Biochemist: The target is a bacterial STAS domain-containing protein: MKNFDNGYLQIILTRKGGAVSMSWQGKSDDSNPSVSLNPYLEQLVNELKGDELFIEYNTLKYMNSSTVMPIMQFMKNLEAGGIKTMITYDSGSDWQRATFSALQALSCIMNNITVKAI

The starting nanobody, numbered sequentially, is: QVQLVESGGGLVQAGGSLRLSCAASGSESGFLAFGWYRQAPGKQRDFLAVIIIDGVTAYADSVKGRFTISRDNAKNTAYLQMNSLKVEDTAVYYCAARETSNLRTLYWGQGTQVTVSS

Co-folded model of the target and the binder:
Amino acid sequence: MKNFDNGYLQIILTRKGGAVSMSWQGKSDDSNPSVSLNPYLEQLVNELKGDELFIEYNTLKYMNSSTVMPIMQFMKNLEAGGIKTMITYDSGSDWQRATFSALQALSCIMNNITVKAI
Amino acid sequence: QVQLVESGGGLVQAGGSLRLSCAASGSESGFLAFGWYRQAPGKQRDFLAVIIIDGVTAYADSVKGRFTISRDNAKNTAYLQMNSLKVEDTAVYYCAARETSNLRTLYWGQGTQVTVSS
Repeated sequence: MKNFDNGYLQIILTRKGGAVSMSWQGKSDDSNPSVSLNPYLEQLVNELKGDELFIEYNTLKYMNSSTVMPIMQFMKNLEAGGIKTMITYDSGSDWQRATFSALQALSCIMNNITVKAI
Repeated sequence: QVQLVESGGGLVQAGGSLRLSCAASGSESGFLAFGWYRQAPGKQRDFLAVIIIDGVTAYADSVKGRFTISRDNAKNTAYLQMNSLKVEDTAVYYCAARETSNLRTLYWGQGTQVTVSS
């Protein structure tokens, strides 16, 4: 499994046994982030089958609204793949709380995805 | 027990509008979330929209701006207002619901057919 790094946004993967941690760091500020993120995240879903996934968005400094779309698609693909996933975000951050409340709503009608404020 | 009954489907011309209803019954704790999905012949069931009890919503990209989910908590009913309908919106539409007290079970309605003619 490869990390993502475009100079501004980093996605760092760490495997420990049957669990994978994914930390989003830096800034997602691309006007069309799906072009790079969708192929990367789709490949990861294929590599994660049989694993549990922990995603930390609380480490992200900034995310534009265009980045919500590849994250939603990633969540849908994880759900379809049966990959148990815990997503964390920082509810003390106004922009994170606003952004991730919609994704938390989506998780309420999914079986494999939990979105949790920290 | 919990039952979800969809209504409001039918035949509509492209560019037209339709409002679906999902009447829910049989819960003592009420419903945390309502969702709408659709399934066209030969395709997987697709997420469309979700609304949770505090009013937060999320939408699939394919319907954002055209479809609006709402709920009436007094009636335990969710609605999907569908505007600017296209032939590719032709599908069976399903309501899903999550009870407040039972986070393990996602309930489904039987579906209502929507057919959009050119």

Structural biologist: All structures and binding effects here are computed, not measured.

Biochemist: Does A33G/G35T/A58T in the binder raise affinity?

Structural biologist: No, predicted affinity falls sharply. Originally, A33 and G35 in CDR1 graze target I109, while A58 in CDR2 rests against target A102. The variant has no reliable docking position, and no single replacement can be blamed.

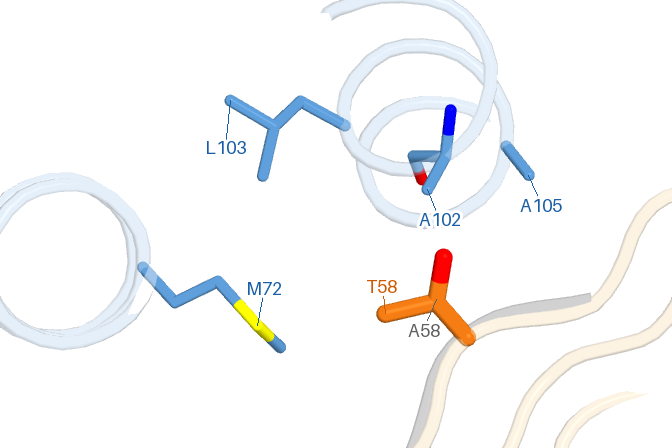
A58T overlaid on the earlier pose near target M72, A102, L103 and A105, with the old side chain gray, the new orange and target residues blue. Throughout, dashed lines are the polar contacts of just the one model drawn; the text goes by what most predictions agree on, which may be fewer bonds.

Biochemist: Will L32W/Y59V/R98D let the binder engage more strongly?

Structural biologist: No, far less strongly in the model, with no dependable placement. L32 and Y59 ordinarily brush target C108 and M72, respectively. R98, in CDR3, hydrogen-bonds to the backbone of target C108 and M110. Aspartate cannot donate those bonds, though the other replacements may matter too.

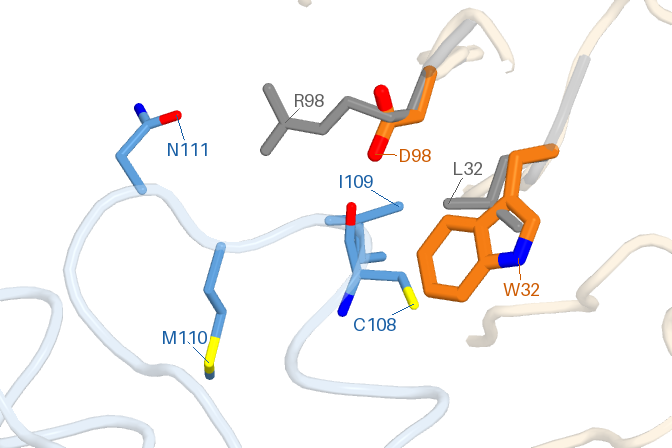
R98D and L32W overlaid on the earlier pose near target C108, I109, M110 and N111.

Biochemist: Would A33G/G35N/T57S leave binding unaffected?

Structural biologist: No, predicted binding drops steeply and the docking becomes uncertain. T57 in CDR2 only skims target A102. Both variants that change positions 33 and 35 fare badly, so perhaps CDR1 needs its original shape beside target I109.

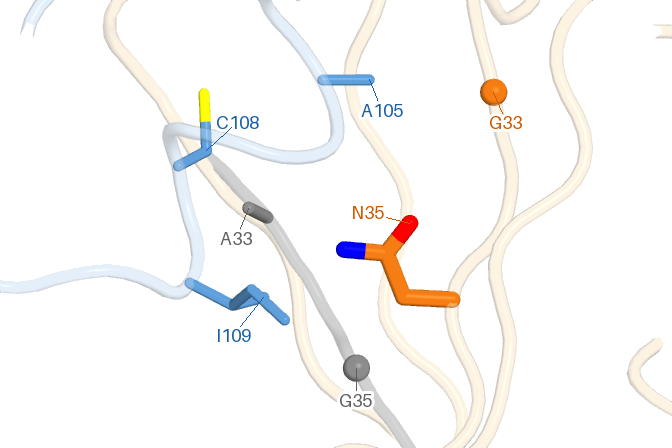
G35N and A33G near target A105, C108 and I109.

Biochemist: My colleague thinks V50P/V56I/A58L binds more poorly than the best design so far. Is that true?

Structural biologist: No, it is predicted to bind much more strongly, and all three CDR2 replacements carry forward. P50 keeps valine's contacts with target A105, L106 and I109, although binder F47 loses I109. I56 settles against target S101 and A102, which valine only grazed. L58 reaches beyond target A102 to M72, L103 and L106. Filling that hydrophobic patch plausibly helps, though this variant cannot apportion credit.

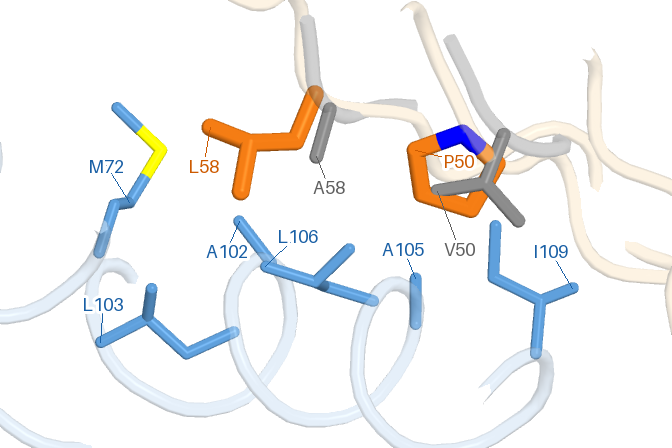
V50P and A58L near target M72, A102, L103, A105, L106 and I109.

Biochemist: Would I52H be preferred over that design?

Structural biologist: Yes, it binds better in the prediction and is kept. I52 in CDR2 lies against target A105 and C108, whereas histidine hardly reaches them, so the contacts do not explain the gain.

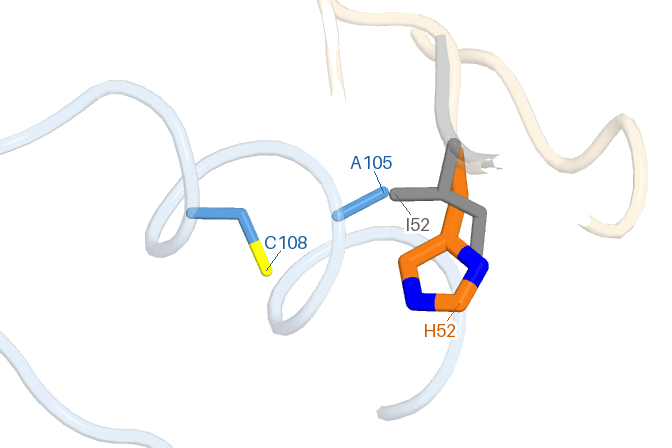
I52H near target A105 and C108.

Biochemist: Is Y59M a gain-of-affinity replacement?

Structural biologist: No, it reduces predicted affinity. Tyrosine's light touch on target M72 gives way to no lasting contact, and neighboring L58 loses target L103. The ring may help hold CDR2 in place.

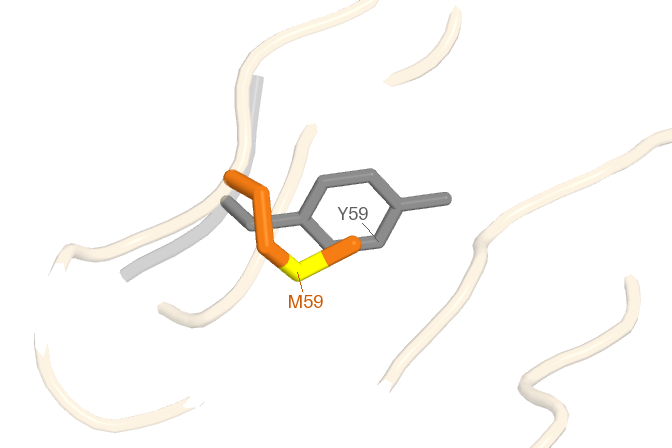
Close-up of Y59M, with no target residue near enough to draw.

Biochemist: Will R98L let the binder engage more strongly?

Structural biologist: No, far less strongly, according to a model that can no longer place it reliably. Leucine's side chain cannot hydrogen-bond to the backbone of target C108 and M110. Since this replacement comes alone, it suggests that arginine anchors the binder where the target helix ends.

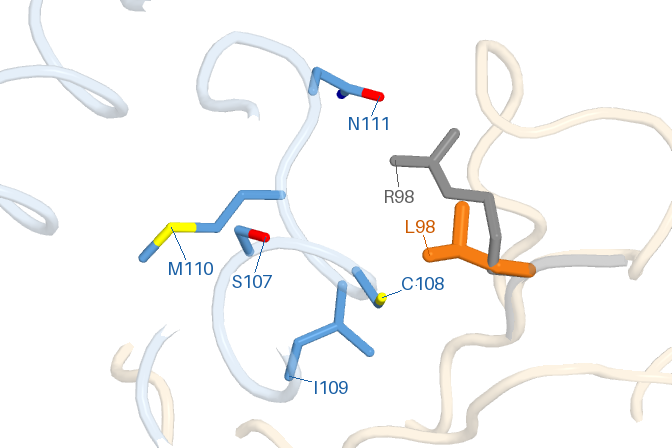
R98L overlaid on the earlier pose near target S107, C108, I109, M110 and N111.

Biochemist: Would I56N leave binding unaffected?

Structural biologist: Yes, predicted binding is essentially unaffected, and I56 stays. Asparagine keeps target S101 but loses A102, so hydrophobic packing here seems dispensable.

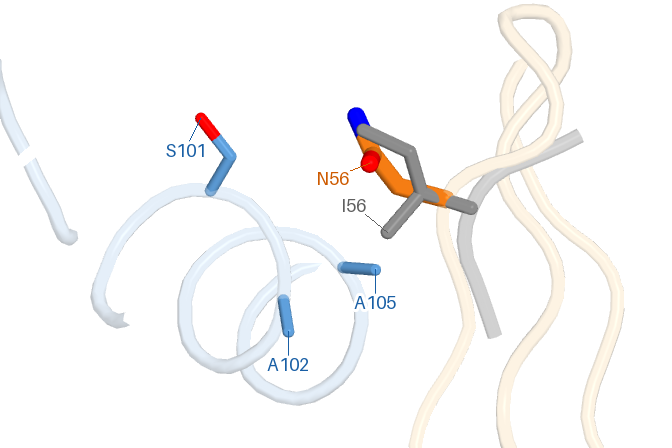
I56N near target S101, A102 and A105.

Biochemist: Is my colleague right that binder L106F binds more poorly than the best design so far?

Structural biologist: Yes, much more poorly by prediction. This CDR3 leucine lies against target I109. Phenylalanine keeps that contact and adds target M110 and N111, while binder R98 gains packing against target C108. The contacts alone do not explain the loss.

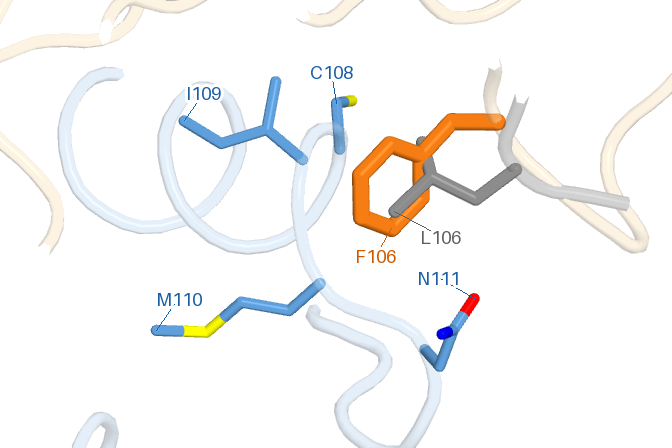
Binder L106F near target C108, I109, M110 and N111.

Biochemist: Would L32R/P50N/I56P be preferred?

Structural biologist: No, the best design so far is predicted to bind far better, and the variant finds no convincing pose. L32 now rests on target C108, and P50 on target A105, L106 and I109. Charged or polar groups may suit those surfaces poorly, and proline could distort CDR2 beside target S101 and A102.

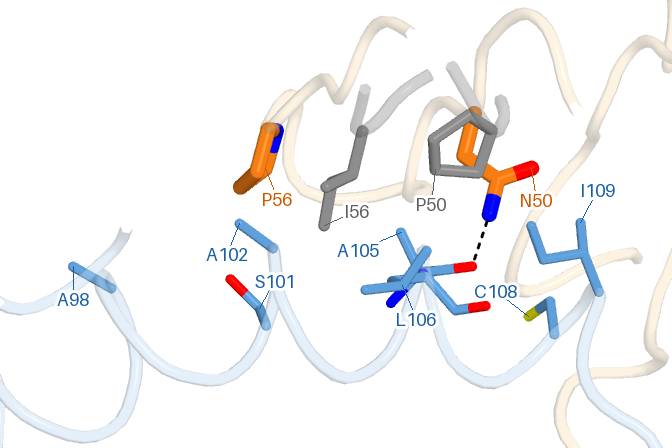
P50N and I56P near target A98, S101, A102, A105, L106, C108 and I109.

Biochemist: Is the reversion P50V a gain-of-affinity replacement?

Structural biologist: No, predicted affinity is about unchanged, so P50 stays. Both residues cover target A105, L106 and I109. Binder F47 regains target I109 and H52 settles against target A105, while D46 stops packing against target K76. With position 56 also tolerant, L58 probably supplies most of the earlier large gain.

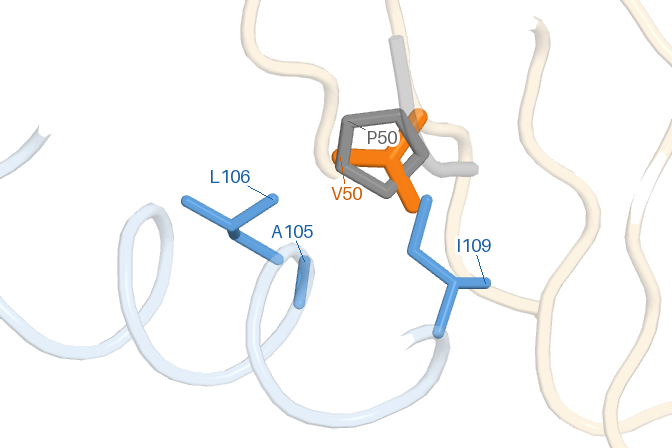
P50V near target A105, L106 and I109.

Biochemist: Will binder P50L/R98K/L106I engage more strongly?

Structural biologist: No, far less strongly in the model, which yields no trustworthy complex. Lysine keeps the charge but may not bridge the backbone of target C108 and M110 as arginine's branched tip does. The other replacements both reshape the packing around target I109, so the cause remains open.

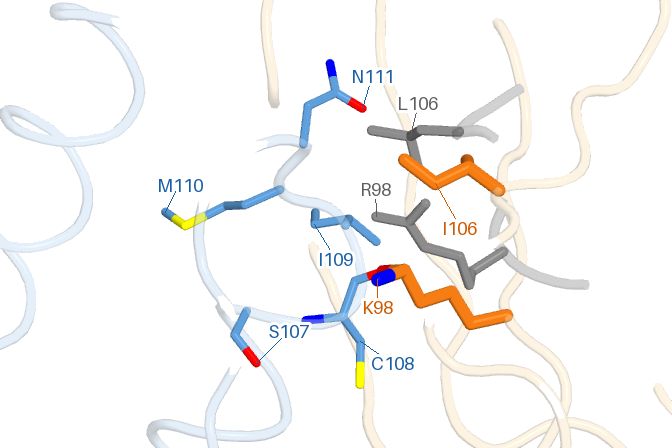
Binder R98K and L106I near target S107, C108, I109, M110 and N111.

Biochemist: Would binder L106V leave binding unaffected?

Structural biologist: No, binding is expected to drop, though less than with phenylalanine. Valine likewise keeps target I109 and adds M110 and N111, and binder R98 again gains packing against target C108. Larger and smaller side chains both do worse, which suggests that leucine's shape matters.

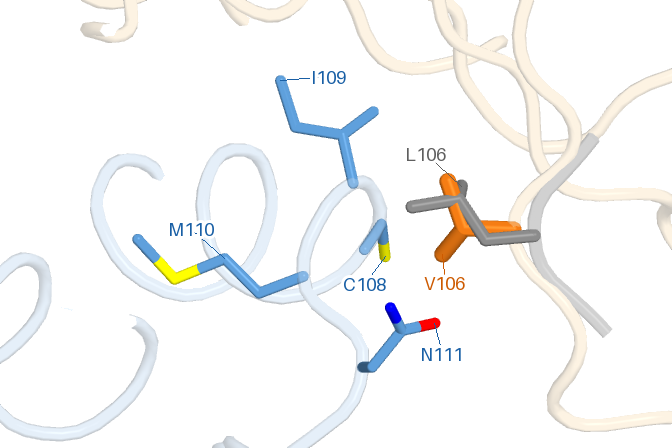
Binder L106V near target C108, I109, M110 and N111.

Biochemist: My colleague expects T57S/Y59F/R98Q to bind more poorly. Do you agree?

Structural biologist: Yes, predicted binding is far poorer, with no credible docking. T57 and Y59 only brush target A102 and M72, respectively, so I suspect R98Q, although it is not isolated. Glutamine is shorter and neutral, and may miss the backbone of target C108 and M110.

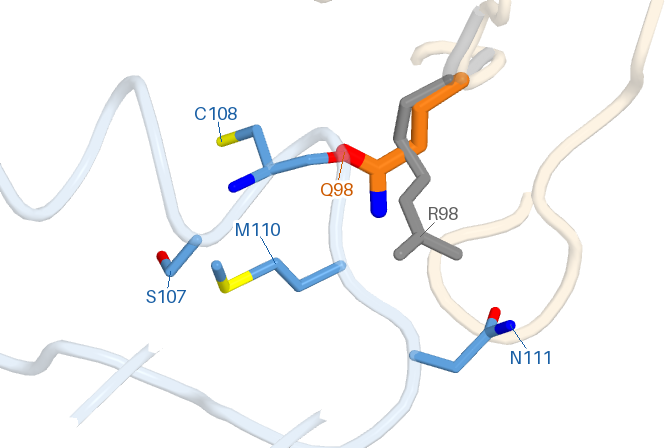
R98Q overlaid on the earlier pose near target S107, C108, M110 and N111.

Biochemist: Would binder F34Y/L58P/L106M be preferred?

Structural biologist: No, the model strongly favors the best design so far and cannot position the variant with confidence. Binder F34 in CDR1 skims target I109, which binder L106 also contacts. Proline probably cannot match leucine's reach across target M72, A102, L103 and L106, but any of these replacements could contribute.

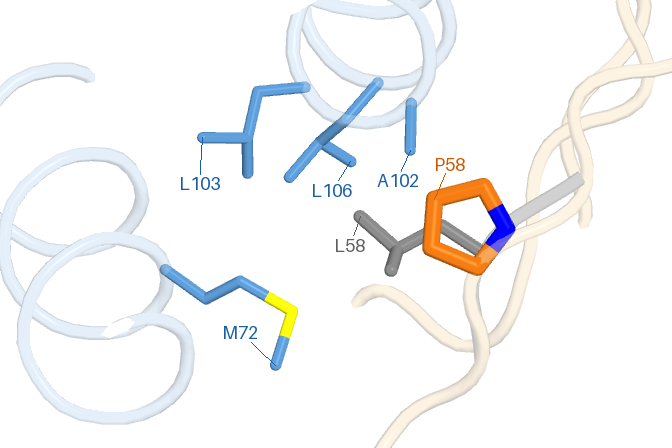
L58P overlaid on the earlier pose near target M72, A102, L103 and L106.

Biochemist: Is Y59R a gain-of-affinity replacement?

Structural biologist: No, it greatly reduces predicted affinity. Arginine loses tyrosine's glancing contact with target M72 and makes no stable one of its own. Binder F47 regains target I109, while D46 stops packing against target K76. As with methionine, losing the ring may unsettle CDR2.

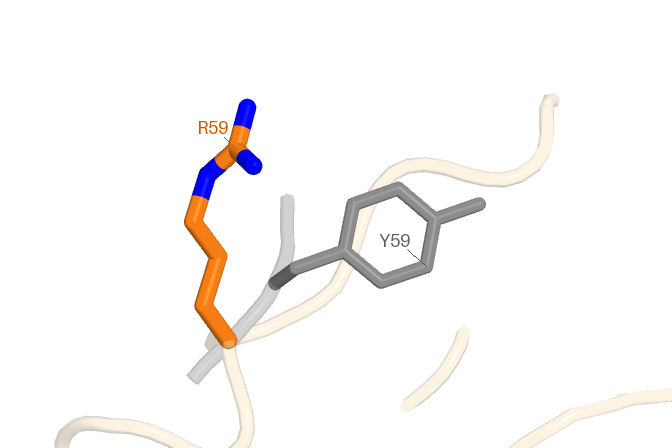
Close-up of Y59R, with no target residue near enough to draw.

Biochemist: Which design is best overall?

Structural biologist: V50P/I52H/V56I/A58L, which has a confidently modelled interface and is predicted to bind far better than the start: QVQLVESGGGLVQAGGSLRLSCAASGSESGFLAFGWYRQAPGKQRDFLAPIHIDGITLYADSVKGRFTISRDNAKNTAYLQMNSLKVEDTAVYYCAARETSNLRTLYWGQGTQVTVSS

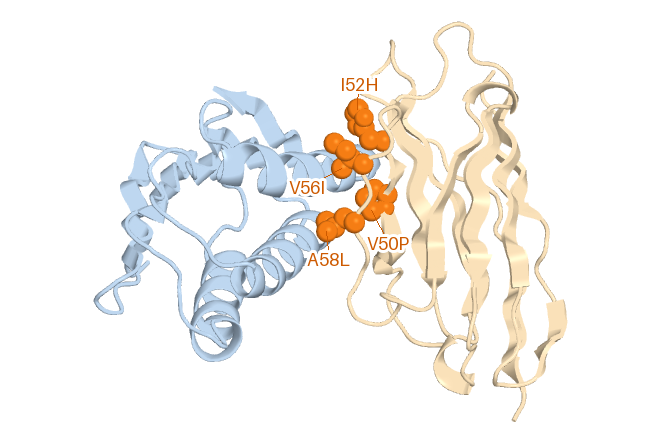
The final complex, with the target pale blue, the binder pale orange and side chains that differ from the start as orange spheres.

Biochemist: What does this target want from a binder?

Structural biologist: The predictions favor hydrophobic cover for its helical face around M72, A102, L106 and I109. On the binder, that means leucine at 58, compact proline or valine at 50, and leucine at 106. They also favor R98 for bonding to the target backbone at C108 and M110, histidine over isoleucine at 52, and tyrosine at 59. Position 56 accepts isoleucine or asparagine.

The binder's framework contributes too, though it is never varied. Y37 packs against target I109 and hydrogen-bonds to its backbone, F47 covers target M72 and L106, D46 forms a salt bridge with target K76, and D61 meets target M69.

The predictions argue against replacing binder R98, putting methionine or arginine at 59, or putting phenylalanine or valine at 106, despite their extra contacts. Changes at 32 to 35 also look risky, although they appear only in combination.